# Editing an antibody Fv against a HicA family toxin

The target is a type II toxin-antitoxin system HicA family toxin from Methanococcus maripaludis.

Target sequence: MGNSYKIRKVKSSMKKKGFEEENGGNHLKYYFQDENGNRTSVFTVMSHSWLELKDPYISKISKELNFDDKNQFEKYIECTFSKIDYINVLKKKGILTKE

Starting Fv: VH: EVQLVESGGGLVQPGGSLRLSCAASGYTFILDDIHWVRQAPGKGLEWIGGIDPLDGRTIFSPKFKGRFTISADTSKNTAYLQMNSLRAEDTAVYYCARKRRGRGFDYWGQGTLVTVSS VL: DIQMTQSPSSLSASVGDRVTITCRASSSSRSIYVHWYQQKPGKAPKLLIYSNNNLQSGVPSRFSGSRSGTDFTLTISSLQPEDFATYYCQQNNLSTDTLTFGQGTKVEIK

Here is the predicted structure of the unmutated complex.
């Protein structure tokens, strides 16, 4: 029941589950890598200065990453929605190629 | 039902100023960015800049930085393009368009004509 | 600064033809993505393909996009009467958040 997350947890969860972090000047950039390690066009940004992630930023990032709703993204942060589950969502939406 | 409606275009003298409005509806305004793109008569598309309405952050093409500013009023679901020191070459149709990171401009207004002429 | 060189500037084709339009980026950065738009006279542009190869909702499957190195390609597999329009590529550099349109390609009926 959290509407706020420590930014360290969010960053760690994303990196563990397939996102590559890249320092983009004023922001950290996060790009999803597919099953073969290839960079995809699925990406978001986070501020260097954030200590916590809150709404409305949770909702904005969830939408940018193609989750069905923010609750699905929150499960991804909490590790009850796996990298494989996420890949399947992206494939169902046609963002990644089914093979 | 996403709609973007530009207004505020018209005839203006060289050196003058004009503010364009982009009224957004049919989606949650703060969750997507608004950008401005122009097209001179018979010419191609030219990106001006954009704004993230959530935090007010703007980004500009280097060509327009300093003469044009972009702002948003979240209480009115409206973005603005302020154009100063206008020149004849600024004559164009001005579009606003919605953008999500990693995506293109998925919704556009119909455009508003700005004519800079003495 | 990423420059996009779109080619050809115009082409004539018949209904049923396969049409290919190319944009070449001045850099091969992994952070560069290309979107493709269709524009008809007097109308706002319409998004066809986003992020190199993703088909926008409601766009016919005869449209496709691809990337090979610095070359980004829009393909229309079988040209239809409603496809005569001007097409633009647009690069999106995700590292700098900057955008650049190609010069456009006018597709005309032969």
């Amino acid at each position: 029941m959290g509407n706020s997350y420590k930014i360290r947890k969010v960053k760690s969860s994303m990196k563990k589950k397939g996102f590559e972090e890249e320092n983009g000047g004023n922001h950290l950039k996060y790009y999803f890598q597919d099953e073969n390690g290839n960079r995809t066009s699925v990406f978001t940004v986070m501020s260097h200065s954030w200590l916590e992630l809150k709404d409305p930023y949770i909702s904005k990032i969830s939408k940018e990453l193609n989750f069905d709703d923010k609750n699905q993204f929150e499960k991804y942060i909490e590790c009850t929605f796996s990298k494989i589950d996420y890949i399947n969502v992206l494939k169902k939406k046609g963002i990644l190629t089914k093979e | 039902e996403v709609q973007l409606v530009e207004s505020g275009g018209g005839l203006v003298q060289p050196g003058g100023s004009l503010r364009l409005s982009c009224a957004a509806s049919g989606y949650t305004f703060i969750l997507d960015d608004i950008h401005w793109v122009r097209q001179a008569p018979g010419k191609g598309l030219e990106w001006i800049g954009g704004i993230d309405p959530l935090d007010g952050r703007t980004i500009f093409s280097p060509k327009f930085k300093g003469r044009f500013t972009i702002s948003a009023d979240t209480s009115k679901n409206t973005a603005y393009l302020q154009m100063n020191s206008l020149r004849a070459e600024d004559t164009a149709v001005y579009y606003c368009a919605r953008k999500r990171r990693g995506r293109g401009f998925d919704y556009w207004g119909q455009g508003t004509l700005v004519t800079v002429s003495s | 600064d990423i420059q996009m060189t779109q080619s050809p500037s115009s082409l004539s084709a018949s209904v049923g033809d396969r049409v290919t339009i190319t944009c070449r980026a001045s850099s091969s950065s992994r952070s560069i993505y290309v979107h493709w738009y269709q524009q008809k006279p007097g109308k706002a542009p319409k998004l066809l393909i986003y992020s190199n190869n993703n088909l926008q909702s409601g766009v016919p499957s005869r449209f496709s996009g691809s990337r090979s190195g610095t070359d980004f390609t829009l393909t229309i597999s079988s040209l239809q009467p409603e496809d005569f329009a001007t097409y633009y590529c647009q690069q999106n550099n995700l590292s700098t958040d900057t955008l650049t349109f190609g010069q456009g390609t006018k597709v005309e009926i032969k």

All structures and binding effects described here come from computation, not from experiment.

## Light-chain p.Arg30Gly

Light-chain p.Arg30Gly (numbered sequentially along each chain) gives far lower predicted affinity than the starting Fv. This CDR-L1 arginine forms a salt bridge with target Glu20 and lies against target Arg39 despite their shared charge. Glycine has no side chain for either contact, and no reliable binding pose emerges. The starting Fv remains the template, the best design so far, on which the next is built.

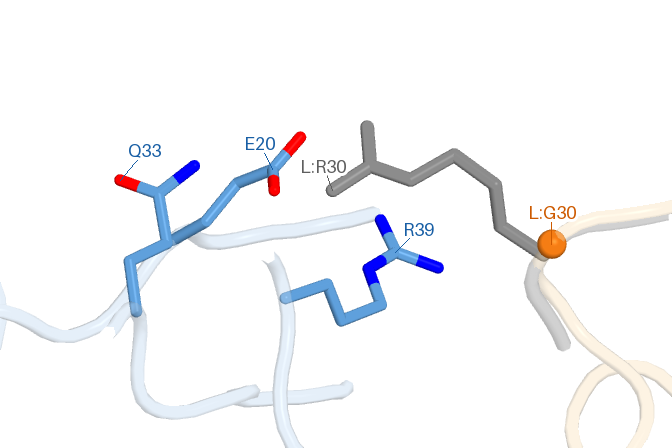
Light-chain p.Arg30Gly is overlaid on the template's pose, with the old residue gray, the new one orange, and target Glu20, Gln33 and Arg39 blue. Here and below, any dashes link polar atoms that lie close in one sampled model; a bond that most other predictions lack is treated as absent in the text.

## Light-chain p.Ser95Val

With light-chain p.Ser95Val, predicted affinity is much lower. The CDR-L3 serine hydrogen-bonds to target Glu22. Valine lacks the hydroxyl and adds a branch, which may suit this polar spot poorly, though its pose is too uncertain to tell.

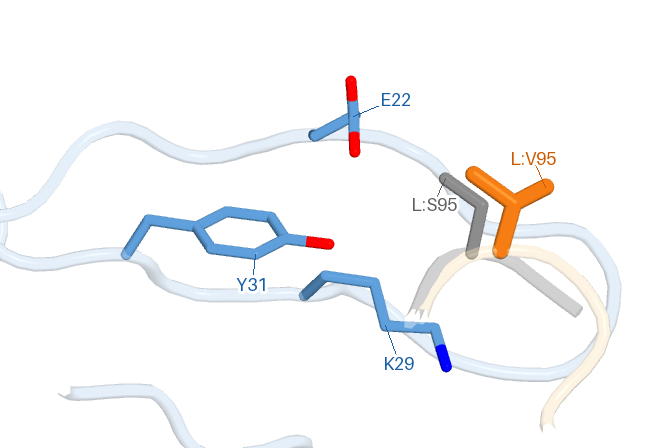
Light-chain p.Ser95Val is overlaid on the template's pose near target Glu22, Lys29 and Tyr31.

## Heavy-chain p.Gly102Val / light-chain p.Asn54Tyr

Combining heavy-chain p.Gly102Val / light-chain p.Asn54Tyr lowers predicted affinity sharply. The CDR-H3 glycine only grazes target Ser41 and Phe43, as the CDR-L2 asparagine does target Gly94 and Ile95. Both edits add bulk, but the design has no dependable pose and neither can be blamed alone.

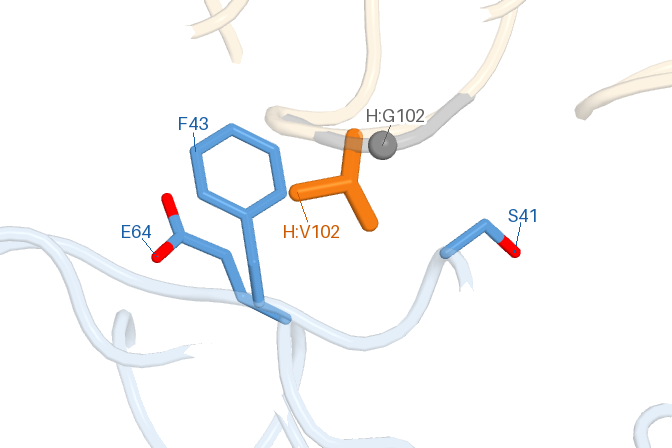
Heavy-chain p.Gly102Val is overlaid on the template's pose beside target Ser41, Phe43 and Glu64.

## Heavy-chain p.Arg101Tyr

Predicted affinity is far lower for heavy-chain p.Arg101Tyr. This CDR-H3 arginine, although close to positively charged target Lys60, packs against target Phe43, Val45 and Glu64 and forms a salt bridge with the last. Tyrosine offers a packing surface but no charge, a plausible reason the design finds no clear binding position.

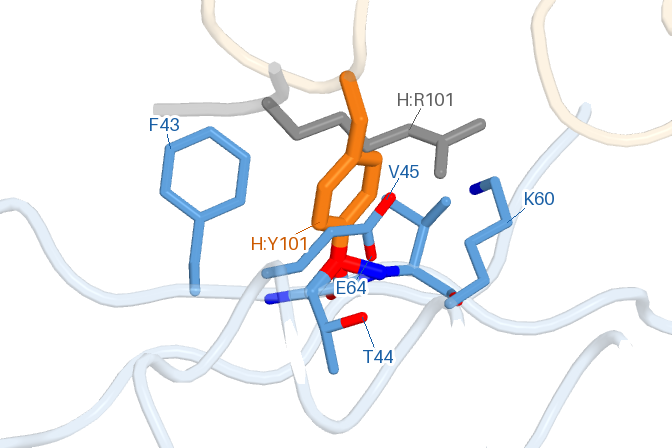
Heavy-chain p.Arg101Tyr appears with target Phe43, Val45, Lys60 and Glu64.

## Light-chain p.Asp97Tyr

Light-chain p.Asp97Tyr leaves predicted affinity much lower than the template's. The CDR-L3 aspartate pairs with the positive charge of target Lys29. A large neutral ring cannot reproduce that salt bridge, and the edited complex is too uncertain to show what it does instead.

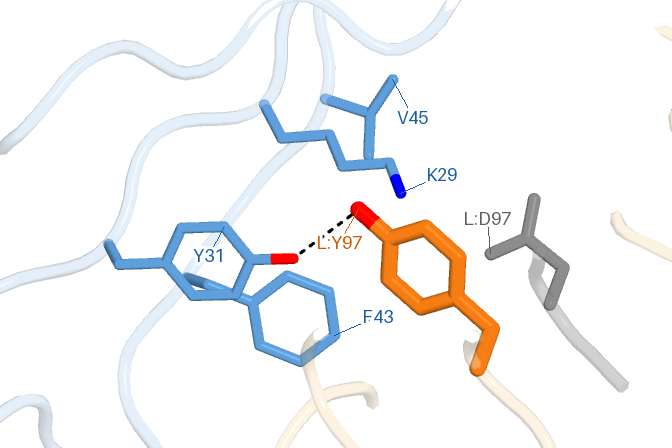
Light-chain p.Asp97Tyr is shown with target Lys29, Tyr31, Phe43 and Val45.

## Heavy-chain p.Arg101Trp

The design carrying heavy-chain p.Arg101Trp has far lower predicted affinity. Tryptophan, like tyrosine, gives up the salt bridge to target Glu64 and yields no reliable pose. A rigid ring appears to be a poor substitute for a flexible chain with a charged tip, even beside hydrophobic target Phe43 and Val45.

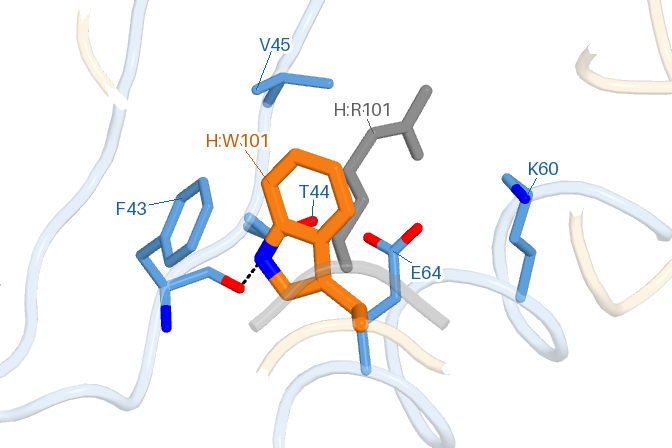
Heavy-chain p.Arg101Trp appears with target Phe43, Val45, Lys60 and Glu64.

## Heavy-chain p.Arg101Glu / light-chain p.Asn54His

For heavy-chain p.Arg101Glu / light-chain p.Asn54His, predicted affinity is much lower. Glutamate puts a negative charge where arginine pairs with target Glu64, so repulsion is a reasonable guess. The pose is unresolved, however, and any effect of the histidine near target Gly94 and Ile95 cannot be separated out.

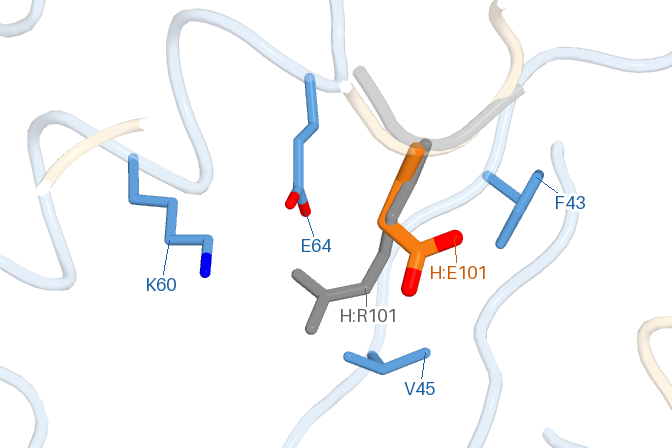
Heavy-chain p.Arg101Glu is drawn beside target Phe43, Val45, Lys60 and Glu64.

## Heavy-chain p.Leu54Ile / light-chain p.Asn54Ile

With heavy-chain p.Leu54Ile / light-chain p.Asn54Ile, predicted affinity is higher. In CDR-H2, isoleucine keeps leucine's contacts with target Pro56, Tyr57 and Lys60. In CDR-L2, isoleucine packs against target Ile95, which asparagine only brushes. This hydrophobic contact may contribute, but neither edit is tested alone. Both are carried forward in the new template.

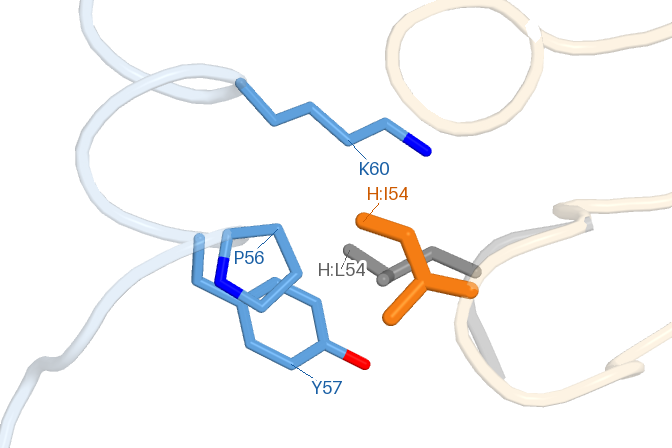
Heavy-chain p.Leu54Ile is shown with target Pro56, Tyr57 and Lys60.

## Light-chain p.Tyr33Thr

Light-chain p.Tyr33Thr lowers predicted affinity relative to the new template. The CDR-L1 tyrosine lies against target Thr40 and Ser41 and hydrogen-bonds to their backbone. Threonine, probably too short to reach, makes no lasting contact. Heavy-chain Arg98 also comes close to the like charge of target Lys63.

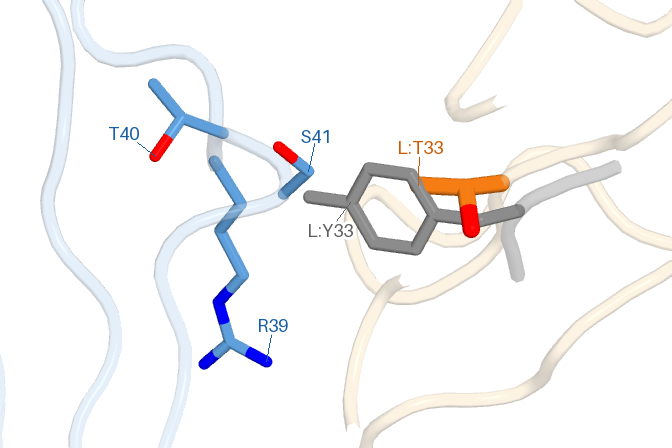
Light-chain p.Tyr33Thr appears with target Arg39, Thr40 and Ser41.

## Heavy-chain p.Arg103Lys

Predicted affinity is essentially unchanged by heavy-chain p.Arg103Lys. Both residues are long, positively charged donors, and both hydrogen-bond from CDR-H3 to target Asn66, which may explain the tolerance. The template keeps arginine.

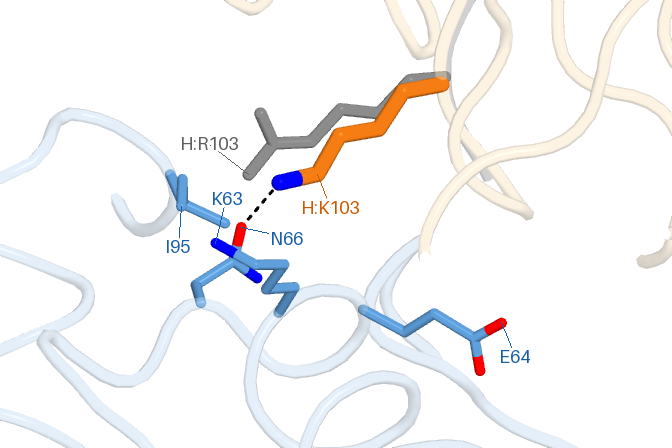
Heavy-chain p.Arg103Lys is drawn with target Lys63, Glu64, Asn66 and Ile95.

## Heavy-chain p.Leu31Ile

Heavy-chain p.Leu31Ile leaves predicted affinity about the same. Either isomer in CDR-H1 rests against target Ser59, Lys60 and Lys63. Isoleucine adds a backbone hydrogen bond to target Lys60, and light-chain Leu94 gains contact with target Ser41, but light-chain Ser95 loses a backbone hydrogen bond to target Lys29. These changes may offset one another, and leucine stays.

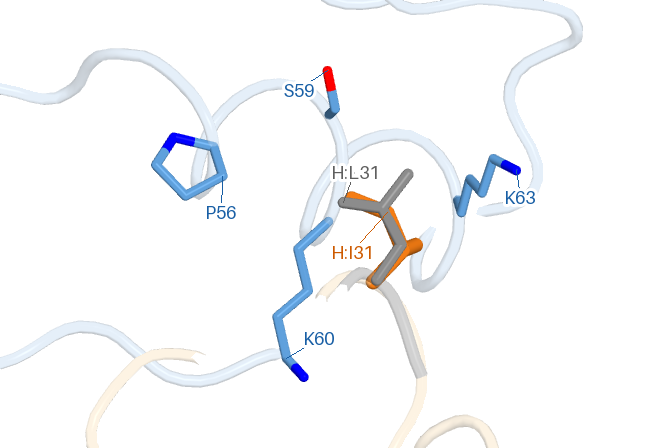
Heavy-chain p.Leu31Ile is shown beside target Pro56, Ser59, Lys60 and Lys63.

## Light-chain p.Tyr33Asp

With light-chain p.Tyr33Asp, predicted affinity is far lower. The short, charged aspartate keeps none of tyrosine's contacts with target Thr40 and Ser41, and the Fv shifts. Heavy-chain Arg101 stops packing against target Glu64, heavy-chain Arg98 approaches target Lys63, and light-chain Ser31 and Ser95 lose hydrogen bonds to target Arg39 and Lys29, respectively. New contacts from light-chain Leu94 to target Lys29 and light-chain Asp97 to target His27 apparently fail to compensate.

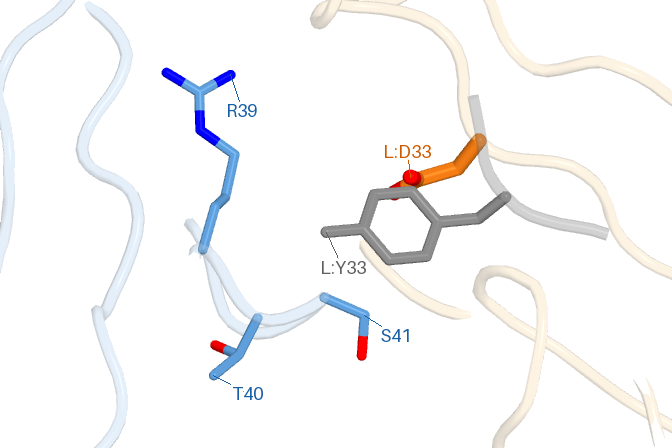
Light-chain p.Tyr33Asp appears with target Arg39, Thr40 and Ser41.

## Light-chain p.Arg30Gln

The design with light-chain p.Arg30Gln has lower predicted affinity. Neutral glutamine removes the like-charge pairing with target Arg39, but also loses most of the packing there and the salt bridge to target Glu20. Arginine's attractions seem to outweigh its repulsion.

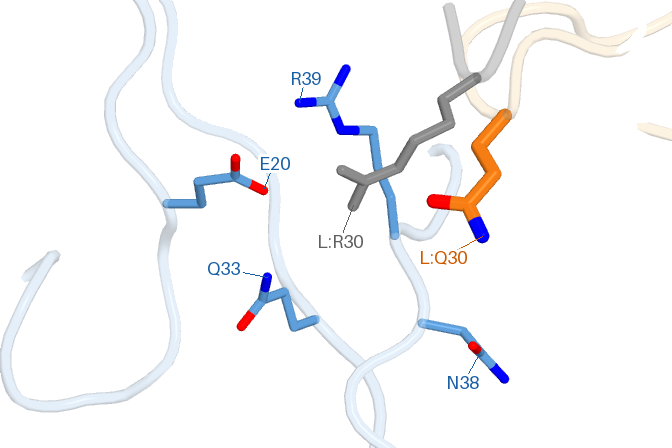
Light-chain p.Arg30Gln is drawn with target Glu20, Gln33, Asn38 and Arg39.

## Heavy-chain p.Gly102Arg / light-chain p.Leu94Ile

Predicted affinity is much lower for heavy-chain p.Gly102Arg / light-chain p.Leu94Ile. In the template, the glycine skims target Ser41 and Phe43, while the CDR-L3 leucine packs against target Tyr31 and Phe43 and makes a backbone hydrogen bond to target Lys29. The edited Fv cannot be placed with confidence, and this design alone does not show which edit is responsible.

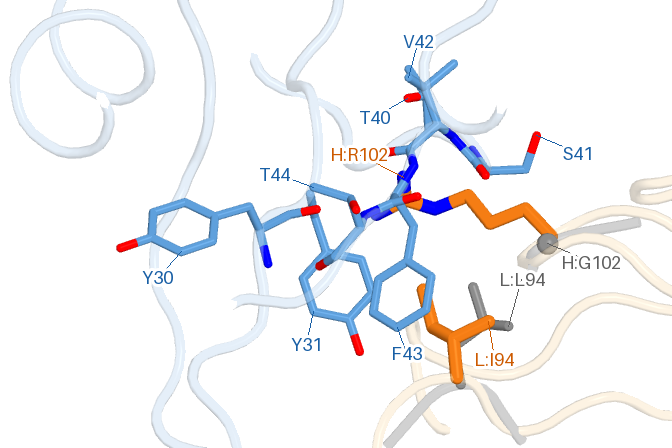
Heavy-chain p.Gly102Arg / light-chain p.Leu94Ile is overlaid on the template's pose near target Tyr31, Thr40, Ser41 and Phe43.

## Light-chain p.Leu94Ile

On its own, light-chain p.Leu94Ile gives higher predicted affinity. Isoleucine keeps leucine's contacts and adds a backbone hydrogen bond to target Tyr31, perhaps because branching nearer the backbone adjusts the loop. The edit joins the template.

By comparison, heavy-chain p.Gly102Arg is the likely cause of the preceding loss. That position may need glycine's small size or backbone freedom, which would also fit the valine design.

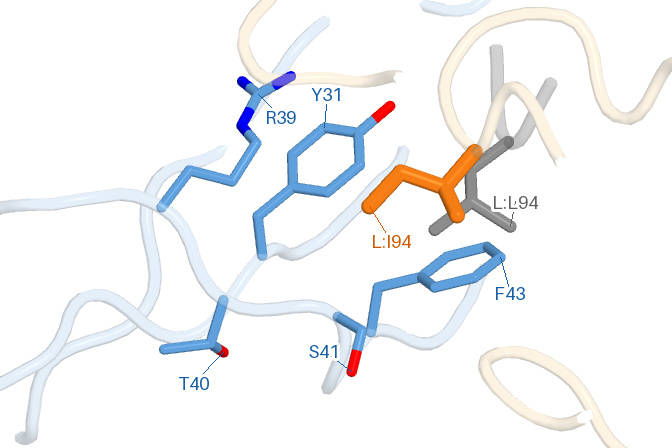
Light-chain p.Leu94Ile is shown with target Tyr31, Arg39, Ser41 and Phe43.

## Light-chain p.Tyr33Ser

Light-chain p.Tyr33Ser makes predicted affinity far lower. In the current template, tyrosine covers target Thr40 and Ser41 and hydrogen-bonds to the backbone of target Arg39, Thr40 and Ser41. Serine scarcely reaches target Ser41, suggesting that a hydroxyl without the ring is of little use. A hydrogen bond gained between heavy-chain Asp55 and target Tyr57 does not make up the difference.

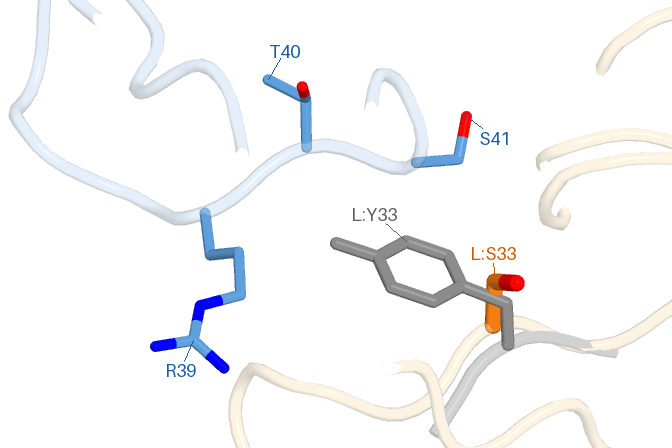
Light-chain p.Tyr33Ser appears beside target Arg39, Thr40 and Ser41.

## Light-chain p.Tyr33Phe

For light-chain p.Tyr33Phe, predicted affinity is higher. Phenylalanine gives up tyrosine's hydrogen bonds but keeps the packing against target Thr40 and Ser41. Elsewhere, heavy-chain Leu31 gains a backbone hydrogen bond to target Lys60, and light-chain Ile94 gains contact with target Arg39.

Set beside threonine, aspartate and serine, this suggests that the ring is what matters. A hydroxyl must shed water to bond at an interface, so its net benefit can be small. Phenylalanine enters the template.

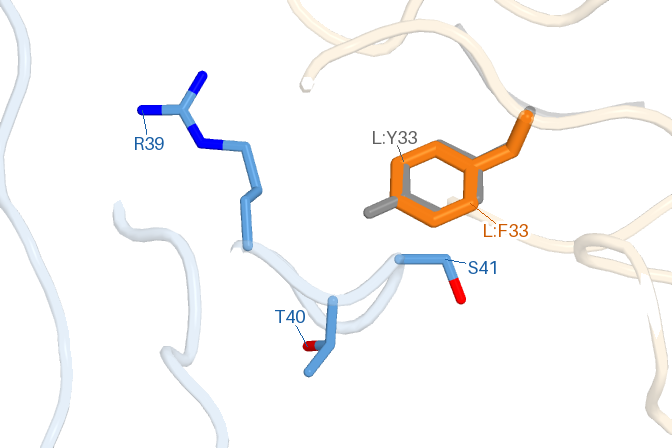
Light-chain p.Tyr33Phe appears beside target Arg39, Thr40 and Ser41.

## Light-chain p.Arg30Asp / p.Asp97Tyr

Together, light-chain p.Arg30Asp / p.Asp97Tyr give lower predicted affinity. Light-chain Asp30 forms a salt bridge with target Arg39 in place of arginine's bridges to target Glu20 and Glu22. Light-chain Tyr97 trades the bridge to target Lys29 for a hydrogen bond to target His27 and packing against target Lys29 and Phe43. Heavy-chain Arg101 also loses contact with target Val45, and light-chain Ile94 its backbone hydrogen bond to target Lys29. The new contacts seem worth less than the old, though each edit's share is unknown, and neither is kept.

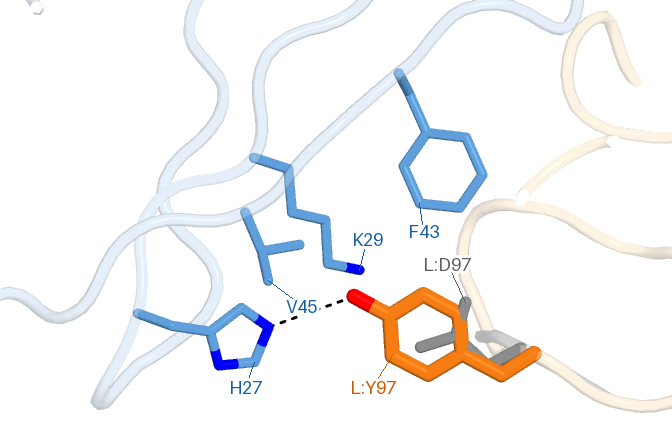
Light-chain p.Asp97Tyr is drawn with target His27, Lys29, Phe43 and Val45.

## Heavy-chain p.Leu54Ile / light-chain p.Tyr33Phe / p.Asn54Ile / p.Leu94Ile

The best design overall carries these four edits. Its predicted affinity is far higher than the starting Fv's, and its interface is modelled with confidence.

Final Fv: VH: EVQLVESGGGLVQPGGSLRLSCAASGYTFILDDIHWVRQAPGKGLEWIGGIDPIDGRTIFSPKFKGRFTISADTSKNTAYLQMNSLRAEDTAVYYCARKRRGRGFDYWGQGTLVTVSS VL: DIQMTQSPSSLSASVGDRVTITCRASSSSRSIFVHWYQQKPGKAPKLLIYSNNILQSGVPSRFSGSRSGTDFTLTISSLQPEDFATYYCQQNNISTDTLTFGQGTKVEIK

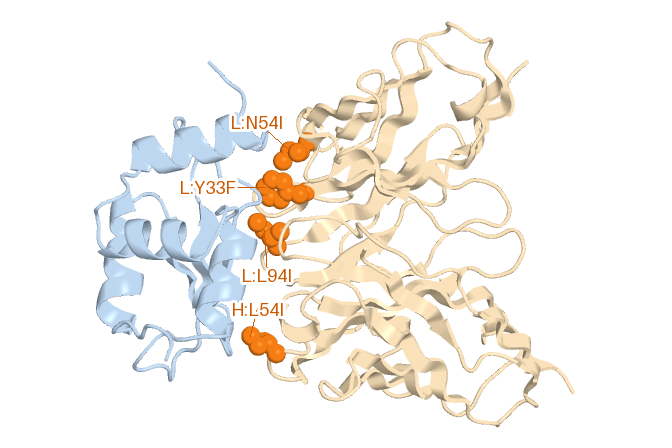
The whole final complex shows the target in pale blue, the Fv in pale orange, and the side chains that differ from the start as orange spheres.

## What this target wants from a binder

The predictions favor complementary charges: heavy-chain Arg101 against target Glu64, light-chain Arg30 against target Glu20 and Glu22, and light-chain Asp97 against target Lys29. Heavy-chain Asp32 also pairs with target Lys63, and heavy-chain Asp33 and Asp52 with target Lys60, although no edit tests these three.

They also favor hydrophobic packing, with an aromatic ring, preferably phenylalanine, at light-chain 33 over target Thr40 and Ser41, and isoleucine at light-chain 94 against target Tyr31 and Phe43. Isoleucines at position 54 of both chains are favored as a pair. Heavy-chain 31 accepts leucine or isoleucine, and heavy-chain 103 arginine or lysine.

The predictions disfavor removing or reversing the tested salt-bridging charges, short polar residues at light-chain 33, valine for serine at light-chain 95 and, probably, added bulk at heavy-chain Gly102.